Engineer: A tryptophan sits on a helix at this site, with a run of acidic loop residues across from it. The target is a YlxR family protein from Actinomycetes, possibly a single domain.

The target sequence: MTTNPRMCVGCRRRDSRKNLVRVVCVDSTLVVDEEAQYQGRGAWIHAEANCCALAVRPGVLERALRVRQLDSGALRQWTHTVQEPGSRNGDPVLTREKESG

The starting nanobody, numbered sequentially rather than by an antibody scheme: QVQLVESGGGLVQPGGSLRLSCAASGISFTFRSAGWYRQAPGKQRELVARSRFLGPIKYADSVKGRFTISRDNDKSTVYLQMNSLKPEDTAVYYCNIRRVGGYDSPGYESWGQGTQVTVSS

Computed backbone of the complex, before any changes:
């Protein structure tokens, strides 16, 4: 099957879908379309932290998805987690924020 | 090269519990979903539970409330806590890791060798 290129909304470079993840808006919340199951307008982002960080900047995904309000907090939080200094191994992980305390 | 090693299977009485582990080497869980599937003799492999990268956890209806999937990204390990086990849960349980965004590419997923779970009196 020939893969149609898509433009990453973070870095604005075109790439094969193999290197991109599709995101959609469901009920005003950003959802990663992990198994190609969502209908409707989507946007594409490189599967890497830098491009995701660019994509979650204000206005970027809202414009690409043509929505007025979008909660991209889960993806934004993930980008902050993998870019925090002090990780000994640097492996990105899904972590819960600790409360001050 | 990705390697997946399941453990924690065994023989247990109805109503008992087991905890399955799947240790992954050679990968980060970034942009990966991890899941457990099972296959009884003569049947097709079926999804039991899937822990997605950022999406919600998915469970088969037959295990909701009894099974809990979790993962430890620091150890690249995914777990399946199985409580209130029934004879119908008897199967080989397989760990599965998928690359988000690799939908139609060869090698987008990896499977473990499986661990036997037997629920019998």
């Amino acid at each position: 099957m020939t893969t149609n290129p898509r433009m990453c909304v973070g870095c604005r470079r075109r790439d094969s879908r193999k290197n991109l993840v599709r995101v959609v808006c469901v009920d005003s919340t950003l959802v990663v379309d992990e198994e190609a199951q969502y209908q409707g307008r989507g946007a594409w982002i490189h599967a890497e932290a830098n491009c995701c960080a660019l994509a979650v900047r204000p206005g970027v995904l809202e414009r690409a998805l043509r929505v007025r309000q979008l909660d991209s907090g889960a993806l934004r939080q993930w980008t902050h987690t993998v870019q925090e200094p002090g990780s000994r191994n640097g492996d990105p992980v899904l972590t819960r924020e600790k409360e001050s305390g | 090269q990705v390697q997946l090693v399941e453990s924690g299977g065994g023989l247990v009485q109805p109503g008992g519990s087991l905890r399955l582990s799947c240790a992954a080497s050679g990968i980060s869980f970034t942009f990966r979903s991890a899941g457990w599937y099972r296959q009884a003799p003569g049947k097709q492999r079926e999804l039991v539970a899937r822990s997605r990268f950022l999406g919600p956890i998915k469970y088969a209806d037959s295990v909701k409330g009894r099974f809990t999937i979790s993962r430890d990204n620091d150890k690249s390990t995914v777990y399946l806590q199985m409580n209130s086990l029934k004879p119908e849960d008897t199967a080989v349980y397989y760990c599965n890791i998928r690359r988000v965004g690799g939908y139609d590419s060869p090698g987008y997923e990896s499977w473990g060798q499986g661990t036997q779970v037997t629920v019998s009196s």

Analyst: That tryptophan is the target's W78, and the acidic run is D33, E34 and E35. All structures and outcomes here are computed, not measured. Each variant is compared with the reference, the best design so far.

Engineer: Does F to Y at position 31 of the binder bring stronger binding?

Analyst: No, predicted binding weakens sharply. In CDR1, F31 rests against the target's V21, A47, E48, C52 and W78, while the variant has no reliable pose. The added hydroxyl probably suits this largely nonpolar pocket poorly.

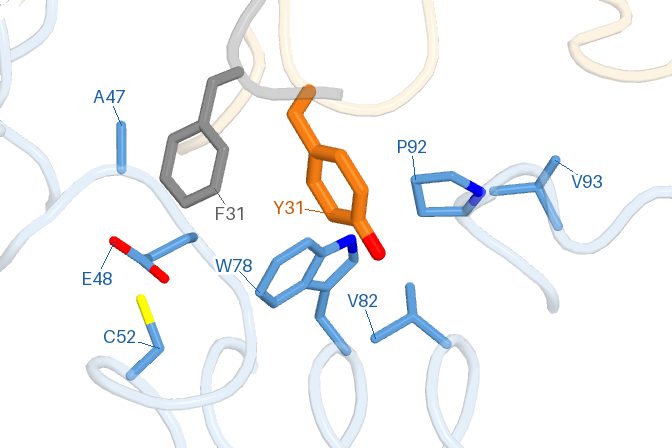
F to Y at position 31, overlaid on the reference pose near C52 and W78, with the old side chain gray, the new orange and target residues blue. The close-ups each come from a single predicted structure, whose polar contacts are dashed; some don't hold up in repeat predictions, and the text doesn't count them.

Engineer: Determine whether binding rises after D to A at position 104.

Analyst: No, it falls in the prediction. Neither side chain holds a steady contact, but the pose shifts and its CDR3 neighbour Y103 loses a hydrogen bond to the backbone of target D33. The effect looks indirect.

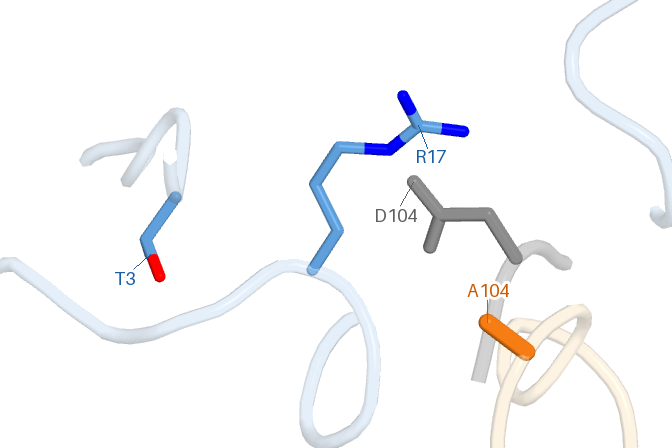
D to A at position 104, with target T3 and R17.

Engineer: Would V to K at position 100 be a step backward?

Analyst: Yes, modelled binding worsens greatly. V100 in CDR3 lies against target V21 and E34, and with lysine no convincing pose emerges. Despite the nearby acid, a long, charged chain may not fit there.

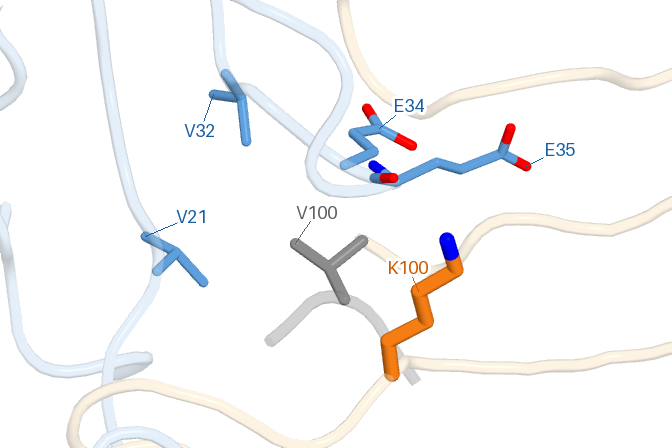
V to K at position 100, overlaid on the reference pose near target V21 and E34.

Engineer: What's the verdict on T to S at position 30, L to I at position 54 and G to V at position 101 together?

Analyst: Favourable: predicted binding improves, and this becomes the reference. S30 keeps threonine's contact with target W78 and adds a hydrogen bond. L54 had a backbone hydrogen bond to target E34 and touched L75 and L94; I54 pairs backbones with V32 and nestles against V32, A74 and L75. V101 covers target L20, V21 and A47, where glycine only grazed the surface.

As the pose shifts, binder S33 and R52 gain hydrogen bonds to E34 and Y38, and P56 meets V31. Binder G55 and Y103 lose their hydrogen bonds, and F31 leaves V21. Better nonpolar packing may help, but no single mutation can take the credit.

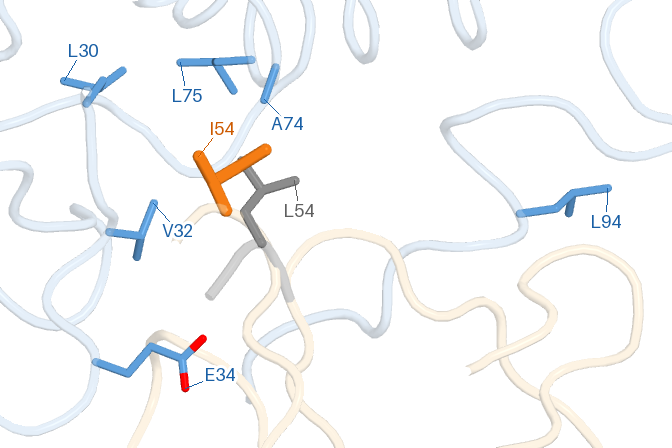
L to I at position 54, with target V32, A74 and L75.

Engineer: Does R to N at position 50 strengthen binding?

Analyst: No, it is expected to weaken. R50 in CDR2 only brushes target E35, and asparagine only brushes E34. The pose moves and binder Y103 gains a hydrogen bond to the E34 backbone, but losing positive charge beside these acids may cost more.

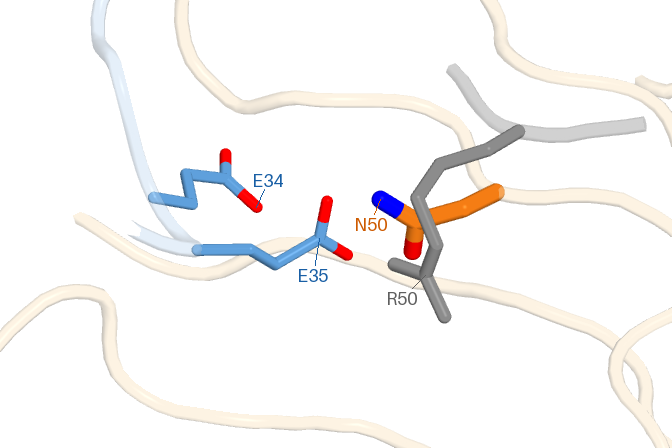
R to N at position 50, with target E34 and E35.

Engineer: Determine whether binding rises after I to P at position 27, I to L at position 54 and D to S at position 104.

Analyst: No, computed binding falls steeply. Position 27 loses a faint touch on target E97, L54 keeps isoleucine's contacts, and position 104 still has no steady partner. The shifted pose separates binder R52 from Y38 and P56 from V31. The contacts don't single out a cause.

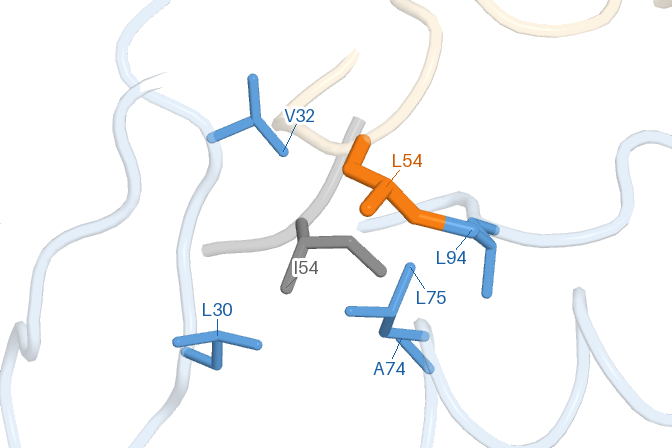
I to L at position 54, with target V32, A74 and L75.

Engineer: Would G to L at position 102 set the binder back?

Analyst: No, it is a predicted step forward and the new reference. Glycine's backbone hydrogen bond with target K18 gives way to leucine lying across R22, D33, E34, E35 and A36. In the adjusted pose, binder Y103 reaches K18 and V101 leaves V21. Even charged residues offer carbon to pack against, which may explain the gain.

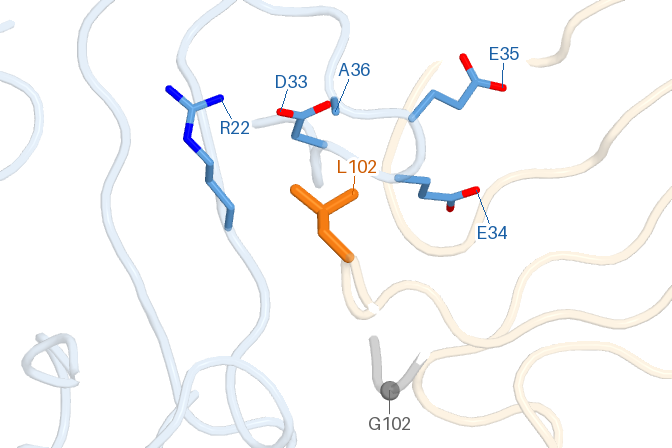
G to L at position 102, with the old binder overlaid on the new pose near target R22 and D33 to A36.

Engineer: What's the verdict on R to N at position 52, F to Y at position 53 and I to A at position 57?

Analyst: Unfavourable, with far weaker predicted binding and no dependable pose. In the reference, R52 leans on target E34 and hydrogen-bonds to Y38, while F53 touches W78 and bonds to E34 through its backbone. I57 has no steady partner, so the other two are likelier suspects.

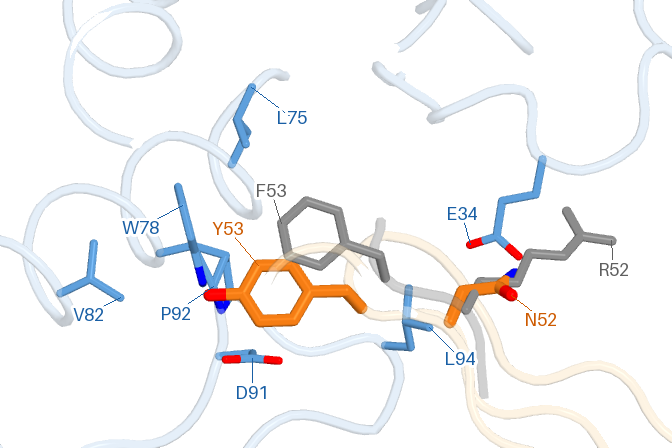
F to Y at position 53 and R to N at position 52, overlaid on the reference pose near target E34 and W78.

Engineer: Does R to L at position 98 give stronger binding?

Analyst: No, modelled binding is much weaker. R98 in CDR3 forms a salt bridge with target E35. Leucine cannot, which plausibly explains why the variant finds no trustworthy pose.

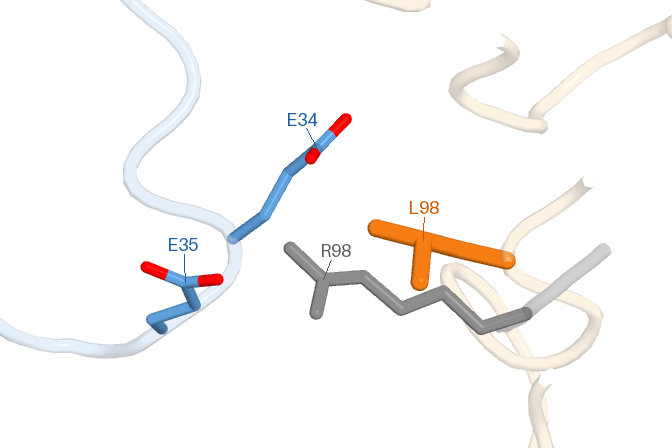
R to L at position 98, with target E34 and E35.

Engineer: Determine whether binding rises after R to L at position 50, R to M at position 52 and F to I at position 53.

Analyst: No, it drops heavily in the model, leaving the pose uncertain. Two positive charges disappear beside target E34 and E35, along with the ring against W78. Any of these losses could be responsible.

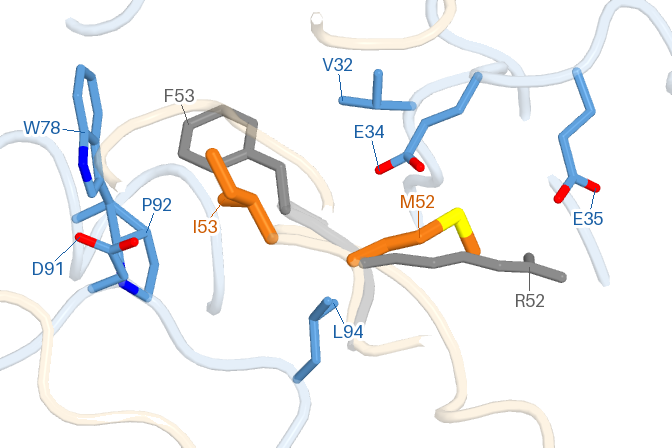
F to I at position 53 and R to M at position 52, overlaid on the reference pose near target E34 and W78.

Engineer: Would F to V at position 31, F to R at position 53 and P to F at position 56 be a step backward?

Analyst: Yes, predicted binding worsens badly, with no reliable placement. Both rings touching target W78 go, and a bulky ring replaces the proline against target V31. Lost aromatic packing and crowding are both possible causes.

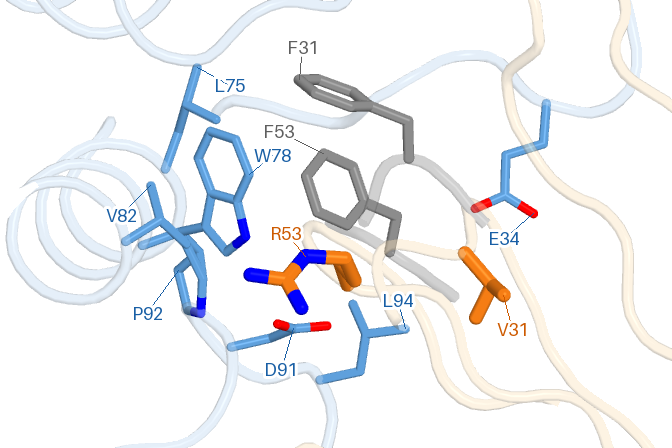
F to R at position 53 and F to V at position 31, overlaid on the reference pose near target L75 and W78.

Engineer: What's the verdict on V to P at position 100?

Analyst: Unfavourable: expected binding is far weaker, and the pose is unresolved. Valine now sits against target V21, V32 and E34. Proline restricts the backbone and may bend the loop away from that fit.

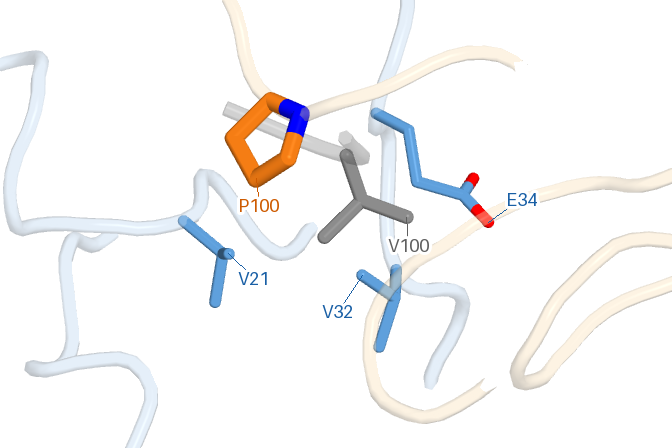
V to P at position 100, with target V21, V32 and E34.

Engineer: Do S to L at position 30, S to L at position 33 and Y to R at position 103 bring stronger binding?

Analyst: No, computed binding weakens drastically, without a credible pose. In the reference, S30 touches target W78, S33 hydrogen-bonds to E34, and Y103 rests on T3 and K18. Leucine cannot supply serine's hydroxyl, and arginine may repel K18, though the effects can't be separated.

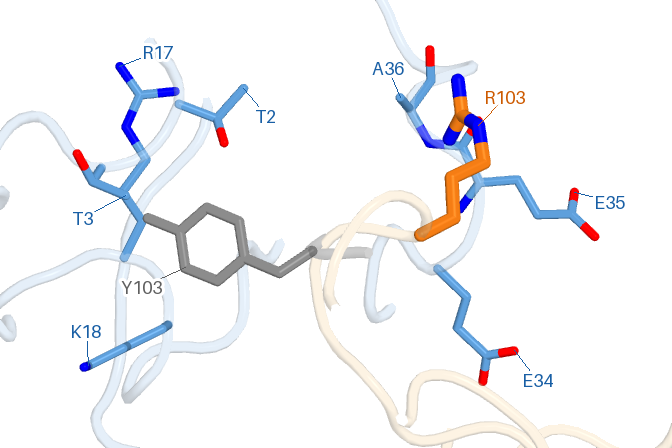
Y to R at position 103, overlaid on the reference pose near target T3 and K18.

Engineer: Determine whether binding rises after V to L at position 100.

Analyst: No, the prediction falls a long way, and no firm pose appears. Leucine is nonpolar too, so alongside lysine and proline it suggests that the space by target V21, V32 and E34 needs valine's compact shape.

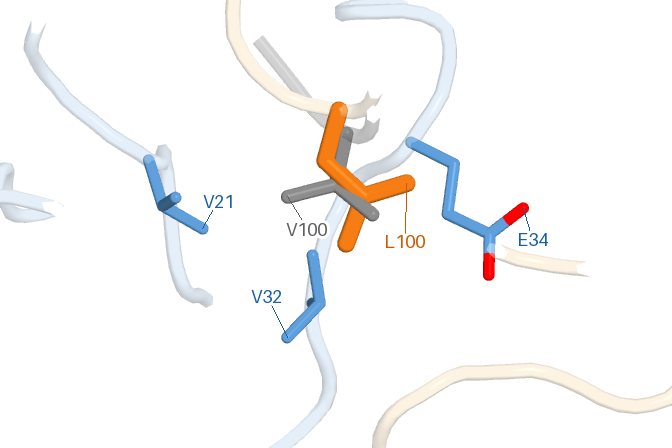
V to L at position 100, with target V21, V32 and E34.

Engineer: Would R to G at position 99 be a step backward?

Analyst: No, a step forward in the model, so it becomes the reference. Arginine only skims target K18, and glycine has no steady contact. The pose shifts, and binder Y103 gains a hydrogen bond to R17 and packing on W44. Less charge repulsion or a more flexible CDR3 could account for it.

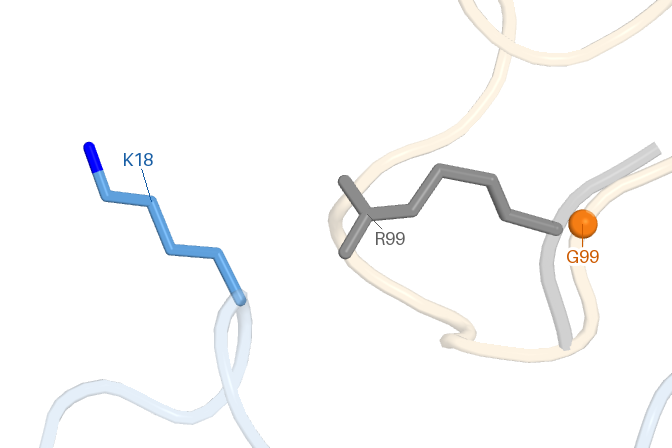
R to G at position 99, with target K18.

Engineer: What's the verdict on F to A at position 31?

Analyst: Unfavourable, with much weaker predicted binding. Alanine keeps target W78 but trades A47, E48 and C52 for V93 and L94. The pose slides, and binder L102 loses D33 and E34. A methyl group seems too small to anchor this pocket.

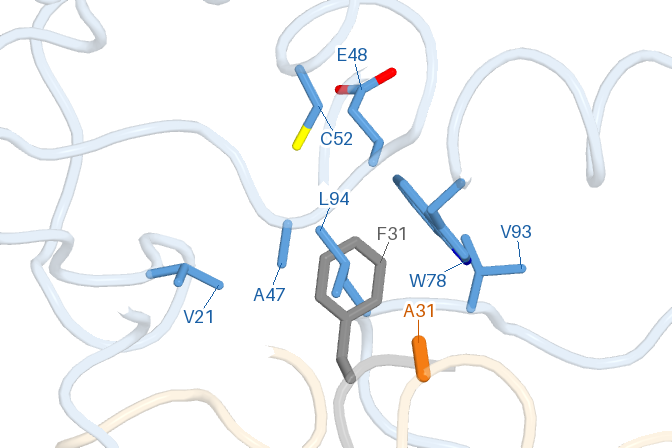
F to A at position 31, with target C52, W78, V93 and L94.

Engineer: Does S in place of F, that is F to S at position 31, bring stronger binding?

Analyst: No, modelled binding weakens severely. Of the ring's partners, serine retains only W78. In the altered pose, binder R50 gains a salt bridge with E35 while V100 loses V32. The new charge pair apparently cannot make up for the emptied pocket.

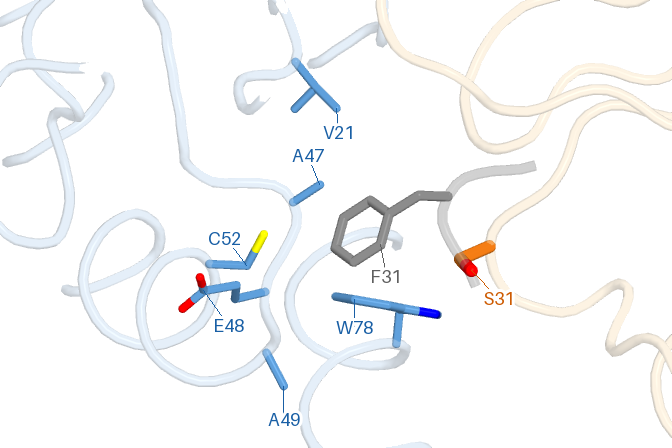
F to S at position 31, with target A47, E48, C52 and W78.

Engineer: Which design is best overall?

Analyst: The one carrying S30, I54, G99, V101 and L102. Its predicted binding is far better than the start's, though confidence in the interface is only moderate.

Its sequence: QVQLVESGGGLVQPGGSLRLSCAASGISFSFRSAGWYRQAPGKQRELVARSRFIGPIKYADSVKGRFTISRDNDKSTVYLQMNSLKPEDTAVYYCNIRGVVLYDSPGYESWGQGTQVTVSS

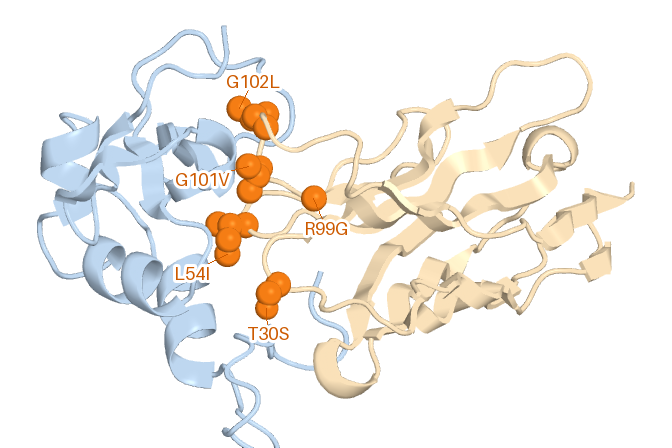
The final complex, with the target pale blue, the binder pale orange and side chains that differ from the start as orange spheres.

Engineer: What does this target want from a binder?

Analyst: The predictions favour phenylalanine at binder position 31, against target C52 and W78, and valine at position 100, against V32 and E34. Every replacement tried at either fares far worse. They also favour leucine at position 102 across the acidic loop, and glycine over arginine at position 99, with Y103 reaching target R17 and W44.

Binder F53 on W78, I54 along V32 and V101 on L20 add nonpolar packing, though they are tested only in combinations. Around target E34 and E35, the model has hydrogen bonding from binder S33 and positive charge from R52 and K58. It disfavours neutralising binder R50 or R98, and replacing D104 with alanine, even though that aspartate has no steady contact.